# A helical minibinder for a CopC family protein

The target is a copper resistance CopC family protein from Rhodobacterales.

Target sequence: MLKPLRRRTALLALAFCLAVPAFAHSKKEASSPADGATLSAAPEVITLTFDKPTTVTSIRLTGSDGTDHEVERRSPLTPATTFEATPAAIPAGSYIIEWRGLAEDGHPLQGTVSFSIQ

Starting minibinder: QSIINEFMYEALVMIREGLENPDEISREEQEDDLEELQRWRERYPGDDEMSEDVYERMDSLIDIFEERLNQ

Predicted starting complex, target first:
Amino acid sequence: MLKPLRRRTALLALAFCLAVPAFAHSKKEASSPADGATLSAAPEVITLTFDKPTTVTSIRLTGSDGTDHEVERRSPLTPATTFEATPAAIPAGSYIIEWRGLAEDGHPLQGTVSFSIQ
Amino acid sequence: QSIINEFMYEALVMIREGLENPDEISREEQEDDLEELQRWRERYPGDDEMSEDVYERMDSLIDIFEERLNQ
Repeated sequence: MLKPLRRRTALLALAFCLAVPAFAHSKKEASSPADGATLSAAPEVITLTFDKPTTVTSIRLTGSDGTDHEVERRSPLTPATTFEATPAAIPAGSYIIEWRGLAEDGHPLQGTVSFSIQ
Repeated sequence: QSIINEFMYEALVMIREGLENPDEISREEQEDDLEELQRWRERYPGDDEMSEDVYERMDSLIDIFEERLNQ
């Protein structure tokens, strides 16, 4: 007469509507290189800083001649306020970083950062 | 396709590429990625914002992570 064990959920009758995001949207707050910066050497790291946790889904580094340069990054998908990536060693010139992301609430955001290396 | 669909596709490609080098992903990072994939799947349950292909890729990755993390 023994019934097979079921992992009957301990129903957490929680007031789960307490997931109140204080902020519905994210935006890029800062970057390194800063937008419009002129650098004396290639950056060792690209940093994007957001006012709220954001998942960066894409980052591209393009020279003014249209050449795509490698940018190494790590996943996880966990939203964070700081995103870091490692660009390839790039020569003097003008560059654009194009980035895309998703806010915690699923809203898309994107932008660009321009900089140059002398 | 919606902007959300395009961005999600990019994220799923990124995760898939990471699985080609599984030793570079800690167990904790895999657990976090699985949790986030599940949150995304629940947040976008229909196809009014995402293509069927994106949902299939998402479900496939969830299955892979669940299998790996059950060891």

Every structure here is computer-generated, and every effect on binding is predicted from those structures rather than measured.

## The two binder helices

What happens with E6P/F7K/E10S/E24K? In the binder's first helix, E6 and E10 form salt bridges with target R100, and F7 lies against target L102, P108 and their neighbors. E24, in a loop, has no steady contact.

By the model, the variant is less likely to bind, and it has no reliable pose. Lost acidic partners, a charge on a hydrophobic patch or a helical proline could each contribute. The starting design remains the template, the best so far, on which each step builds.

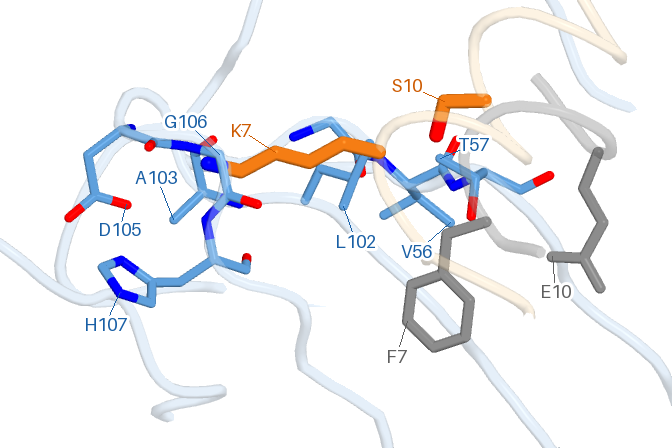
F7K and E10S overlaid on the template's pose near target T57 and L102, with old side chains gray, new ones orange and target residues blue. Here and below, any dashes link polar atoms that lie close in one sampled model; the discussion ignores those that don't recur across predictions.

How about E36H/E42H, in helix 2? E36 rests on target L77 and P79, while E42 has no lasting partner.

This design is more likely to bind, by the model, and becomes the template. The pose shifts: H36 meets target P79 and E104, and binder M8 reaches target L102, though H42 stays uninvolved. Removing negative charge near the target's acidic E104–D105 loop may help.

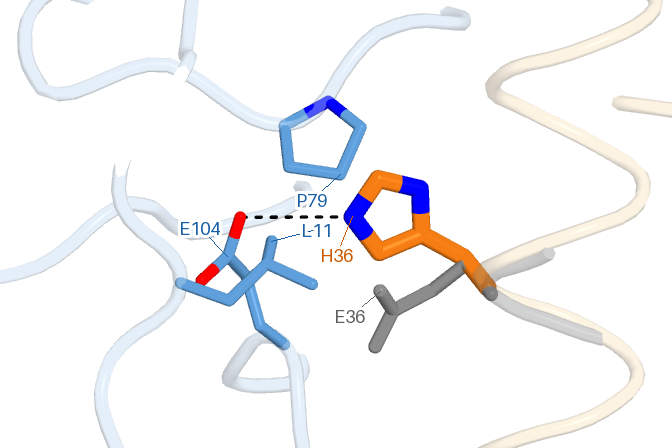
E36H near target P79 and E104, with the old binder overlaid on the new pose.

## Helix 1 and the target's strands

What does I3P do near the start of helix 1, where isoleucine only grazes target Q110?

The model finds it far less likely to bind and cannot place it confidently. So faint a contact hardly explains this; proline may alter the helix's first turn in a way this particular template cannot accommodate.

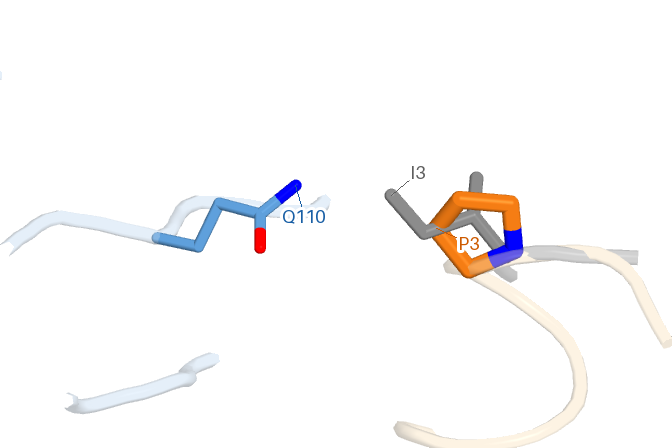
I3P overlaid on the template's pose beside target Q110.

And next door, what about I4A? I4 sits against target P108.

The variant is more likely to bind, by the model, and is the new template. A4 still touches target P108, and binder R39 gains a salt bridge with target E104. A methyl group seems sufficient here, and perhaps lets the helices settle more comfortably.

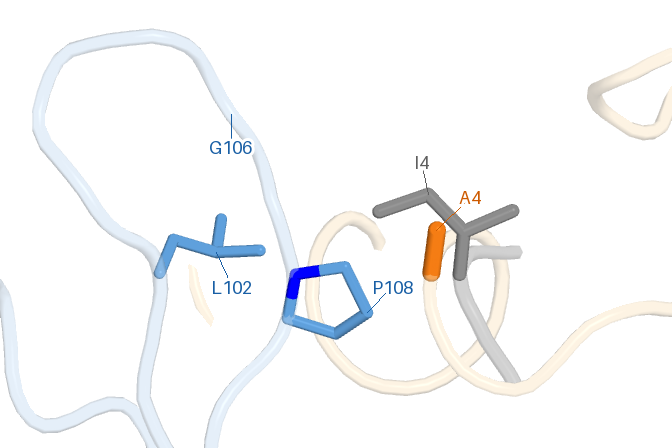
I4A with target L102, G106 and P108.

What follows from A11S/E29D? A11 brushes target T57 and L102, and E29, in helix 2, brushes target P76.

Binding becomes far less likely in the model, with no dependable pose. The light contacts offer little explanation, although serine and aspartate both favor helices less than the residues they replace.

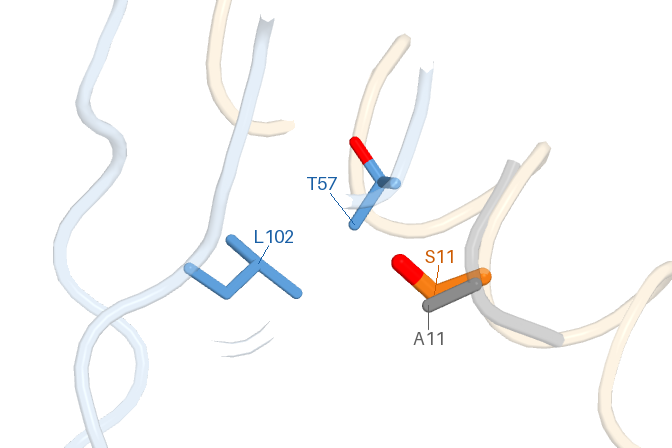
A11S overlaid on the template's pose near target T57 and L102.

What about E10L alone? E10 lies against target T57, hydrogen-bonds to it, and forms a salt bridge with target R100.

By the model, this variant is far less likely to bind, and no convincing pose emerges. Leucine offers similar bulk but neither polar interaction, so the carboxylate is probably what matters.

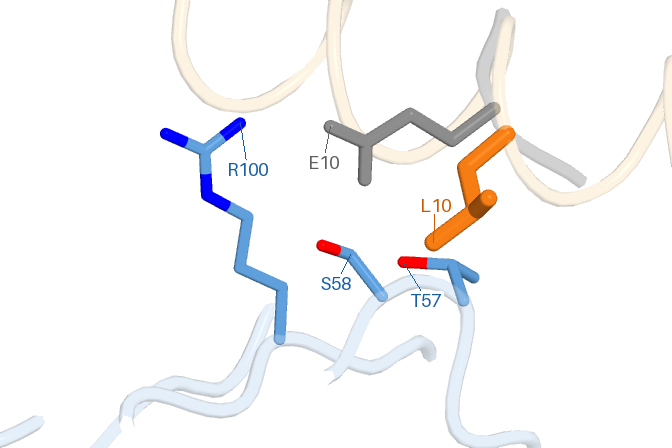
E10L overlaid on the template's pose near target T57, S58 and R100.

Where does I3D/E6K/F7L/E29G lead? I3 now touches target P108, E6 pairs with target R100, F7 covers the patch around target L102, and E29 skims target P76.

It leads to a design far less likely to bind, which the model cannot position reliably. Lysine may repel target R100 and glycine may loosen helix 2, but no mutation can be singled out.

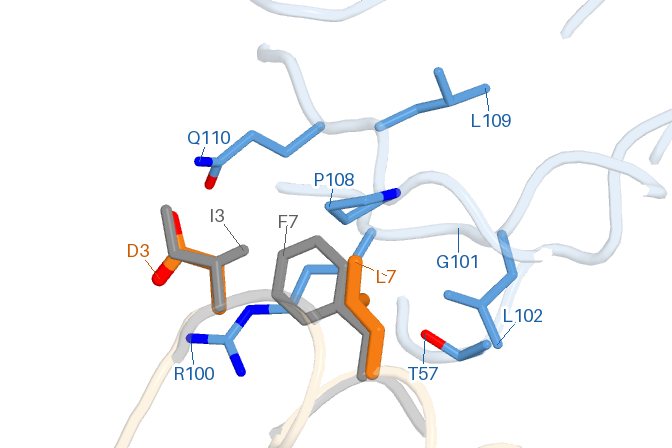
F7L and I3D overlaid on the template's pose near target R100, L102 and P108.

## The contacts around target L102 and G106

How does F7D/W40I fare? F7 contacts target R100, L102, P108 and Q110. W40, in helix 2, lies on target L102 and G106 and hydrogen-bonds to the backbone of target A103 and E104.

The pair is far less likely to bind, by the model, and its pose is uncertain. Aspartate would be costly to bury against leucine, and isoleucine lacks tryptophan's broad ring and hydrogen-bond donor.

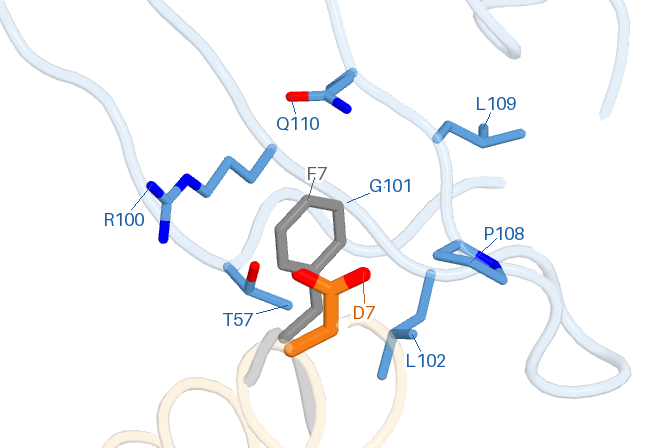
F7D overlaid on the template's pose near target R100, L102 and P108.

What would I3M/E6S/R39L/Y44G bring? I3 touches target P108, while E6 and R39 form salt bridges with target R100 and E104, respectively. Y44, in the loop after helix 2, rests on target G106 and hydrogen-bonds to its backbone.

The model rates binding far less likely and settles on no pose. Leucine cannot pair with an acid, and glycine has no side chain to replace tyrosine's; either loss may matter.

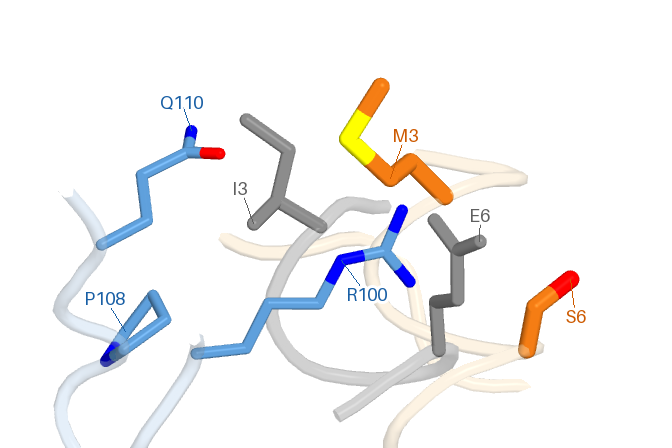
I3M and E6S overlaid on the template's pose near target R100, P108 and Q110.

What of E10L/I15N? E10 links target T57 and R100, and I15, further along helix 1, leans on target L77.

This combination is far less likely to bind, by the model, and lacks a trustworthy pose. E10L does as much alone, so we learn little about asparagine at 15.

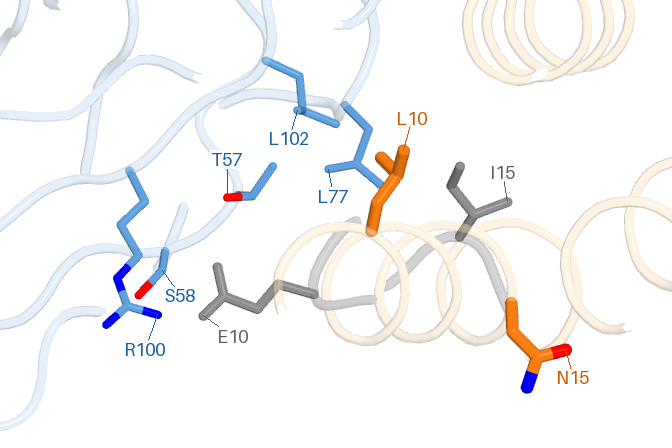
E10L and I15N overlaid on the template's pose near target T57, L77 and R100.

How will F7A/H36Y/W40I/R43N turn out? F7 and W40 both lie on target L102, H36 touches target P79, and R43, in helix 2, touches target H107.

By the model, it is far less likely to bind. In a shifted pose, A7 meets target T57 and L102, and Y36 meets target T55 and P79. I40 only skims the target's A103–G106 stretch, N43 has no steady partner, and binder Y44 loses its hydrogen bond. A loosened grip on that stretch is the likely cause.

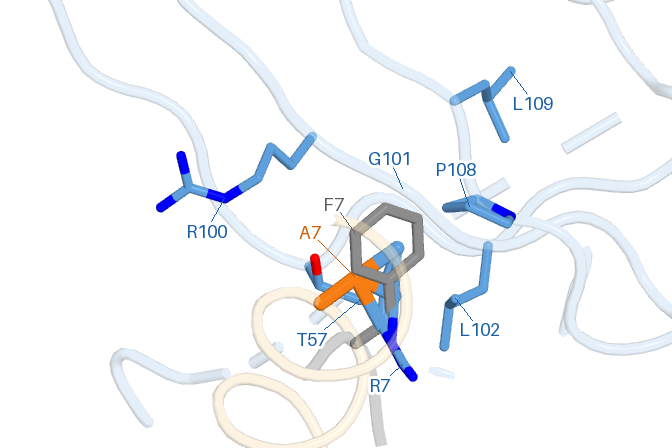
F7A with target T57, R100, L102 and P108.

And A4M/E6A/E29R/H36N? A4 contacts target P108, E6 pairs with target R100, E29 grazes target P76, and H36 rests on target P79.

Here the model finds no secure pose and a design far less likely to bind. Methionine restores bulk where trimming helped, and asparagine offers target P79 no ring, but these remain guesses.

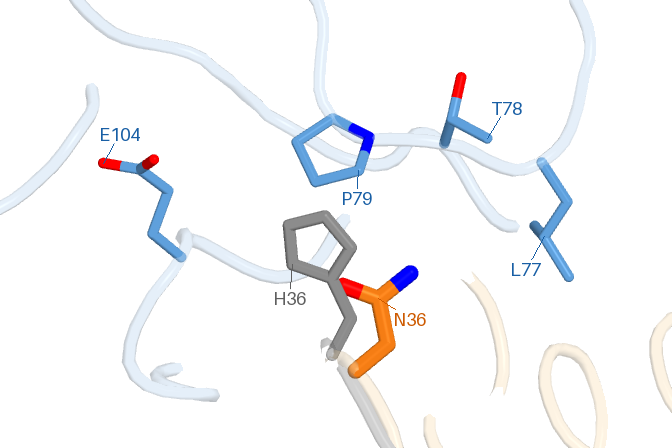
H36N with target L77, P79 and E104.

## Binder positions 7, 36 and 43

What happens with just F7A/H36Y? F7 still spans the patch around target L102, and H36 still touches target P79.

This pair is more likely to bind, by the model, and becomes the template. A7 keeps only the contact with target L102, while Y36 lies against target P79 and E104 and hydrogen-bonds to the latter. Tyrosine's reach may help, or alanine's compactness. The contrast with F7A/H36Y/W40I/R43N points to W40I, R43N or both as that variant's problem.

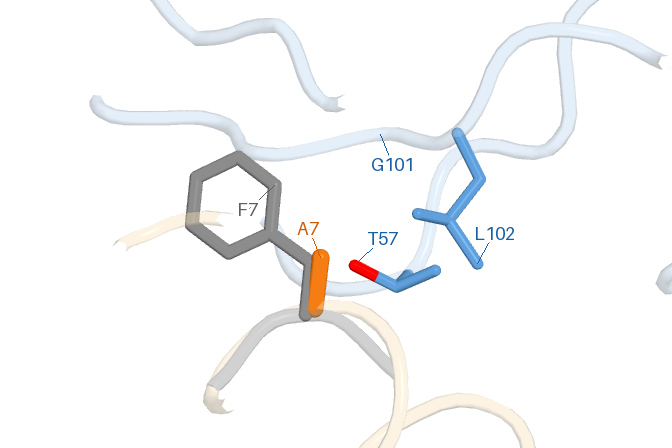
F7A near target T57, G101 and L102, with the old binder overlaid on the new pose.

What then of A7D/Y36H? A7 touches target L102, and Y36 contacts target P79 and E104.

The design is far less likely to bind, and the model cannot dock it with confidence. Histidine served at 36 in earlier templates, so suspicion falls mainly on aspartate's charge beside target L102.

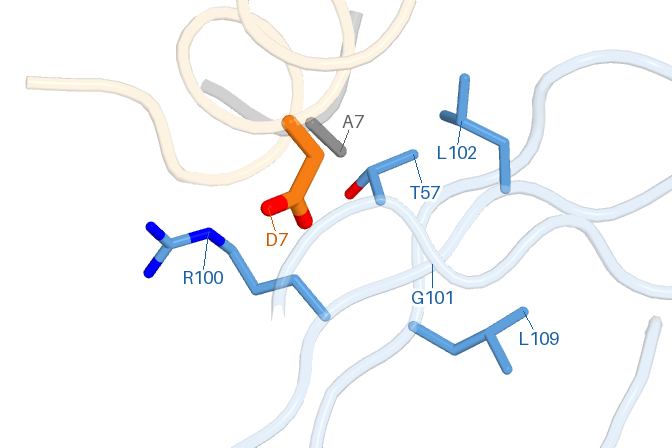
A7D overlaid on the template's pose near target T57, R100 and L102.

What does R43N do by itself? R43 now lies along target D105, G106 and H107, with a salt bridge to D105 and a hydrogen bond to H107.

By the model, it makes binding far less likely. N43 touches only target D105, and binder Y44 loses hold of target G106. Arginine's length and charge appear to secure this edge and support its neighbor.

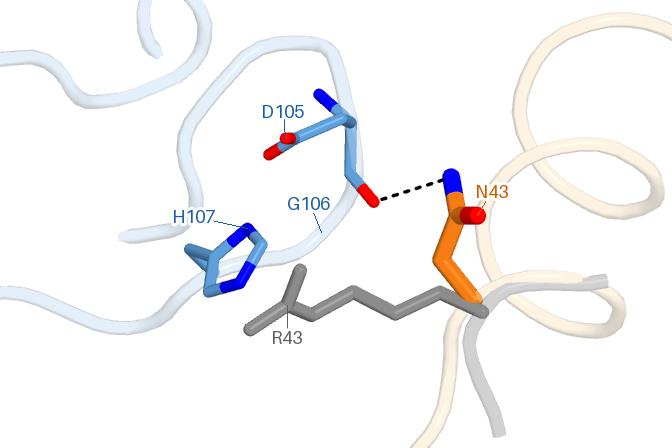
R43N with target D105, G106 and H107.

## The rim of the interface

How about A4S/I15L/E28M/Y44F? A4 sits on target P108, I15 barely reaches target L77, and E28, in helix 2, has no steady contact. Y44 rests on target G106 and hydrogen-bonds to its backbone.

These mutations leave the design far less likely to bind, by the model, with no well-defined pose. Phenylalanine lacks tyrosine's hydroxyl, and serine puts a polar group against target P108, but their effects are not separated.

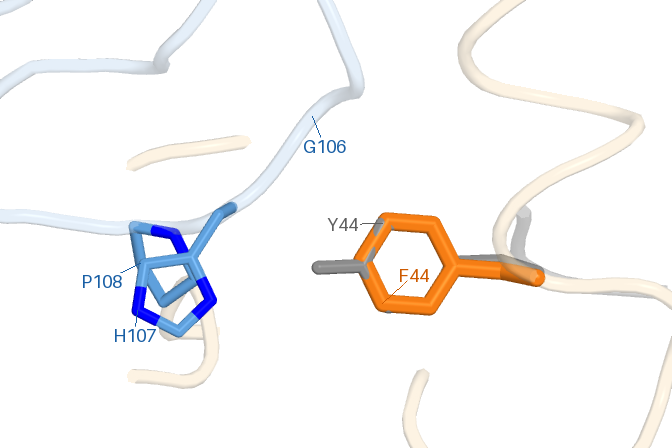
Y44F overlaid on the template's pose near target G106, H107 and P108.

What comes of I3P/E6I/M14Q/D33I? I3 touches target P108 and Q110, and E6 pairs with target R100. M14, in helix 1, contacts target T57, R73 and L77, while D33, in helix 2, has no steady partner.

The result is more likely to bind, by the model, and becomes the template. P3 rests on target P108, I6 lies against target R100, and I33 grazes target T78. Q14 keeps touching target L77 and hydrogen-bonds to the backbone of target T57, a plausible gain, though the credit cannot be divided. Evidently the E6 salt bridge is dispensable here, and proline at 3 is tolerated in this new setting.

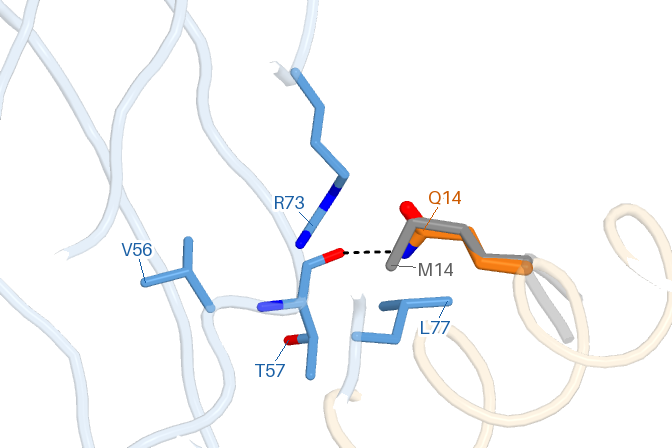
M14Q with target T57, R73 and L77.

## What the target wants

That last template is the best overall. It carries I3P/I4A/E6I/F7A/M14Q/D33I/E36Y/E42H, has a confidently modelled interface, and is predicted to be far more likely to bind than the starting design.

Final sequence: QSPANIAMYEALVQIREGLENPDEISREEQEDILEYLQRWRHRYPGDDEMSEDVYERMDSLIDIFEERLNQ

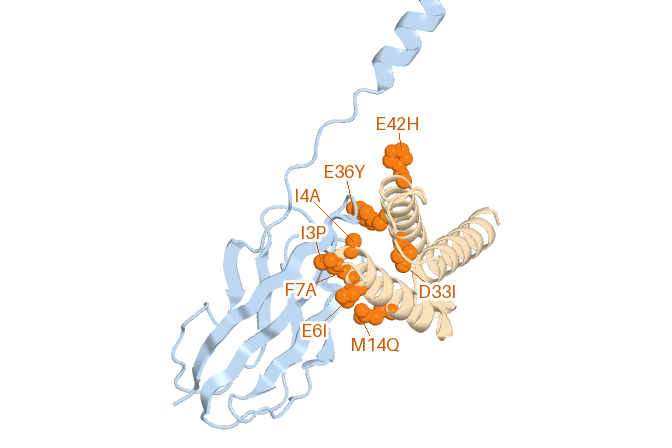
The final complex, with the target pale blue, the binder pale orange and side chains that differ from the start as orange spheres.

On helix 1, the predictions favor glutamate at 10 to link target T57 and R100, and small nonpolar residues at 4 and 7 against target P108 and L102. M8 also covers target L102, and glutamine at 14 offers a bond to the backbone of target T57.

On helix 2 and its following loop, they favor a ring at 36 against target P79, arginines at 39 and 43 beside the acidic target E104 and D105, and W40 and Y44, which combine aromatic packing with hydrogen bonds to the target's backbone.

The clearest things to avoid are losing the carboxylate at 10 and replacing R43 with a short, neutral side chain. Evidence from combined mutations also argues against charge at 7, shrinking W40 and removing the hydroxyl at 44.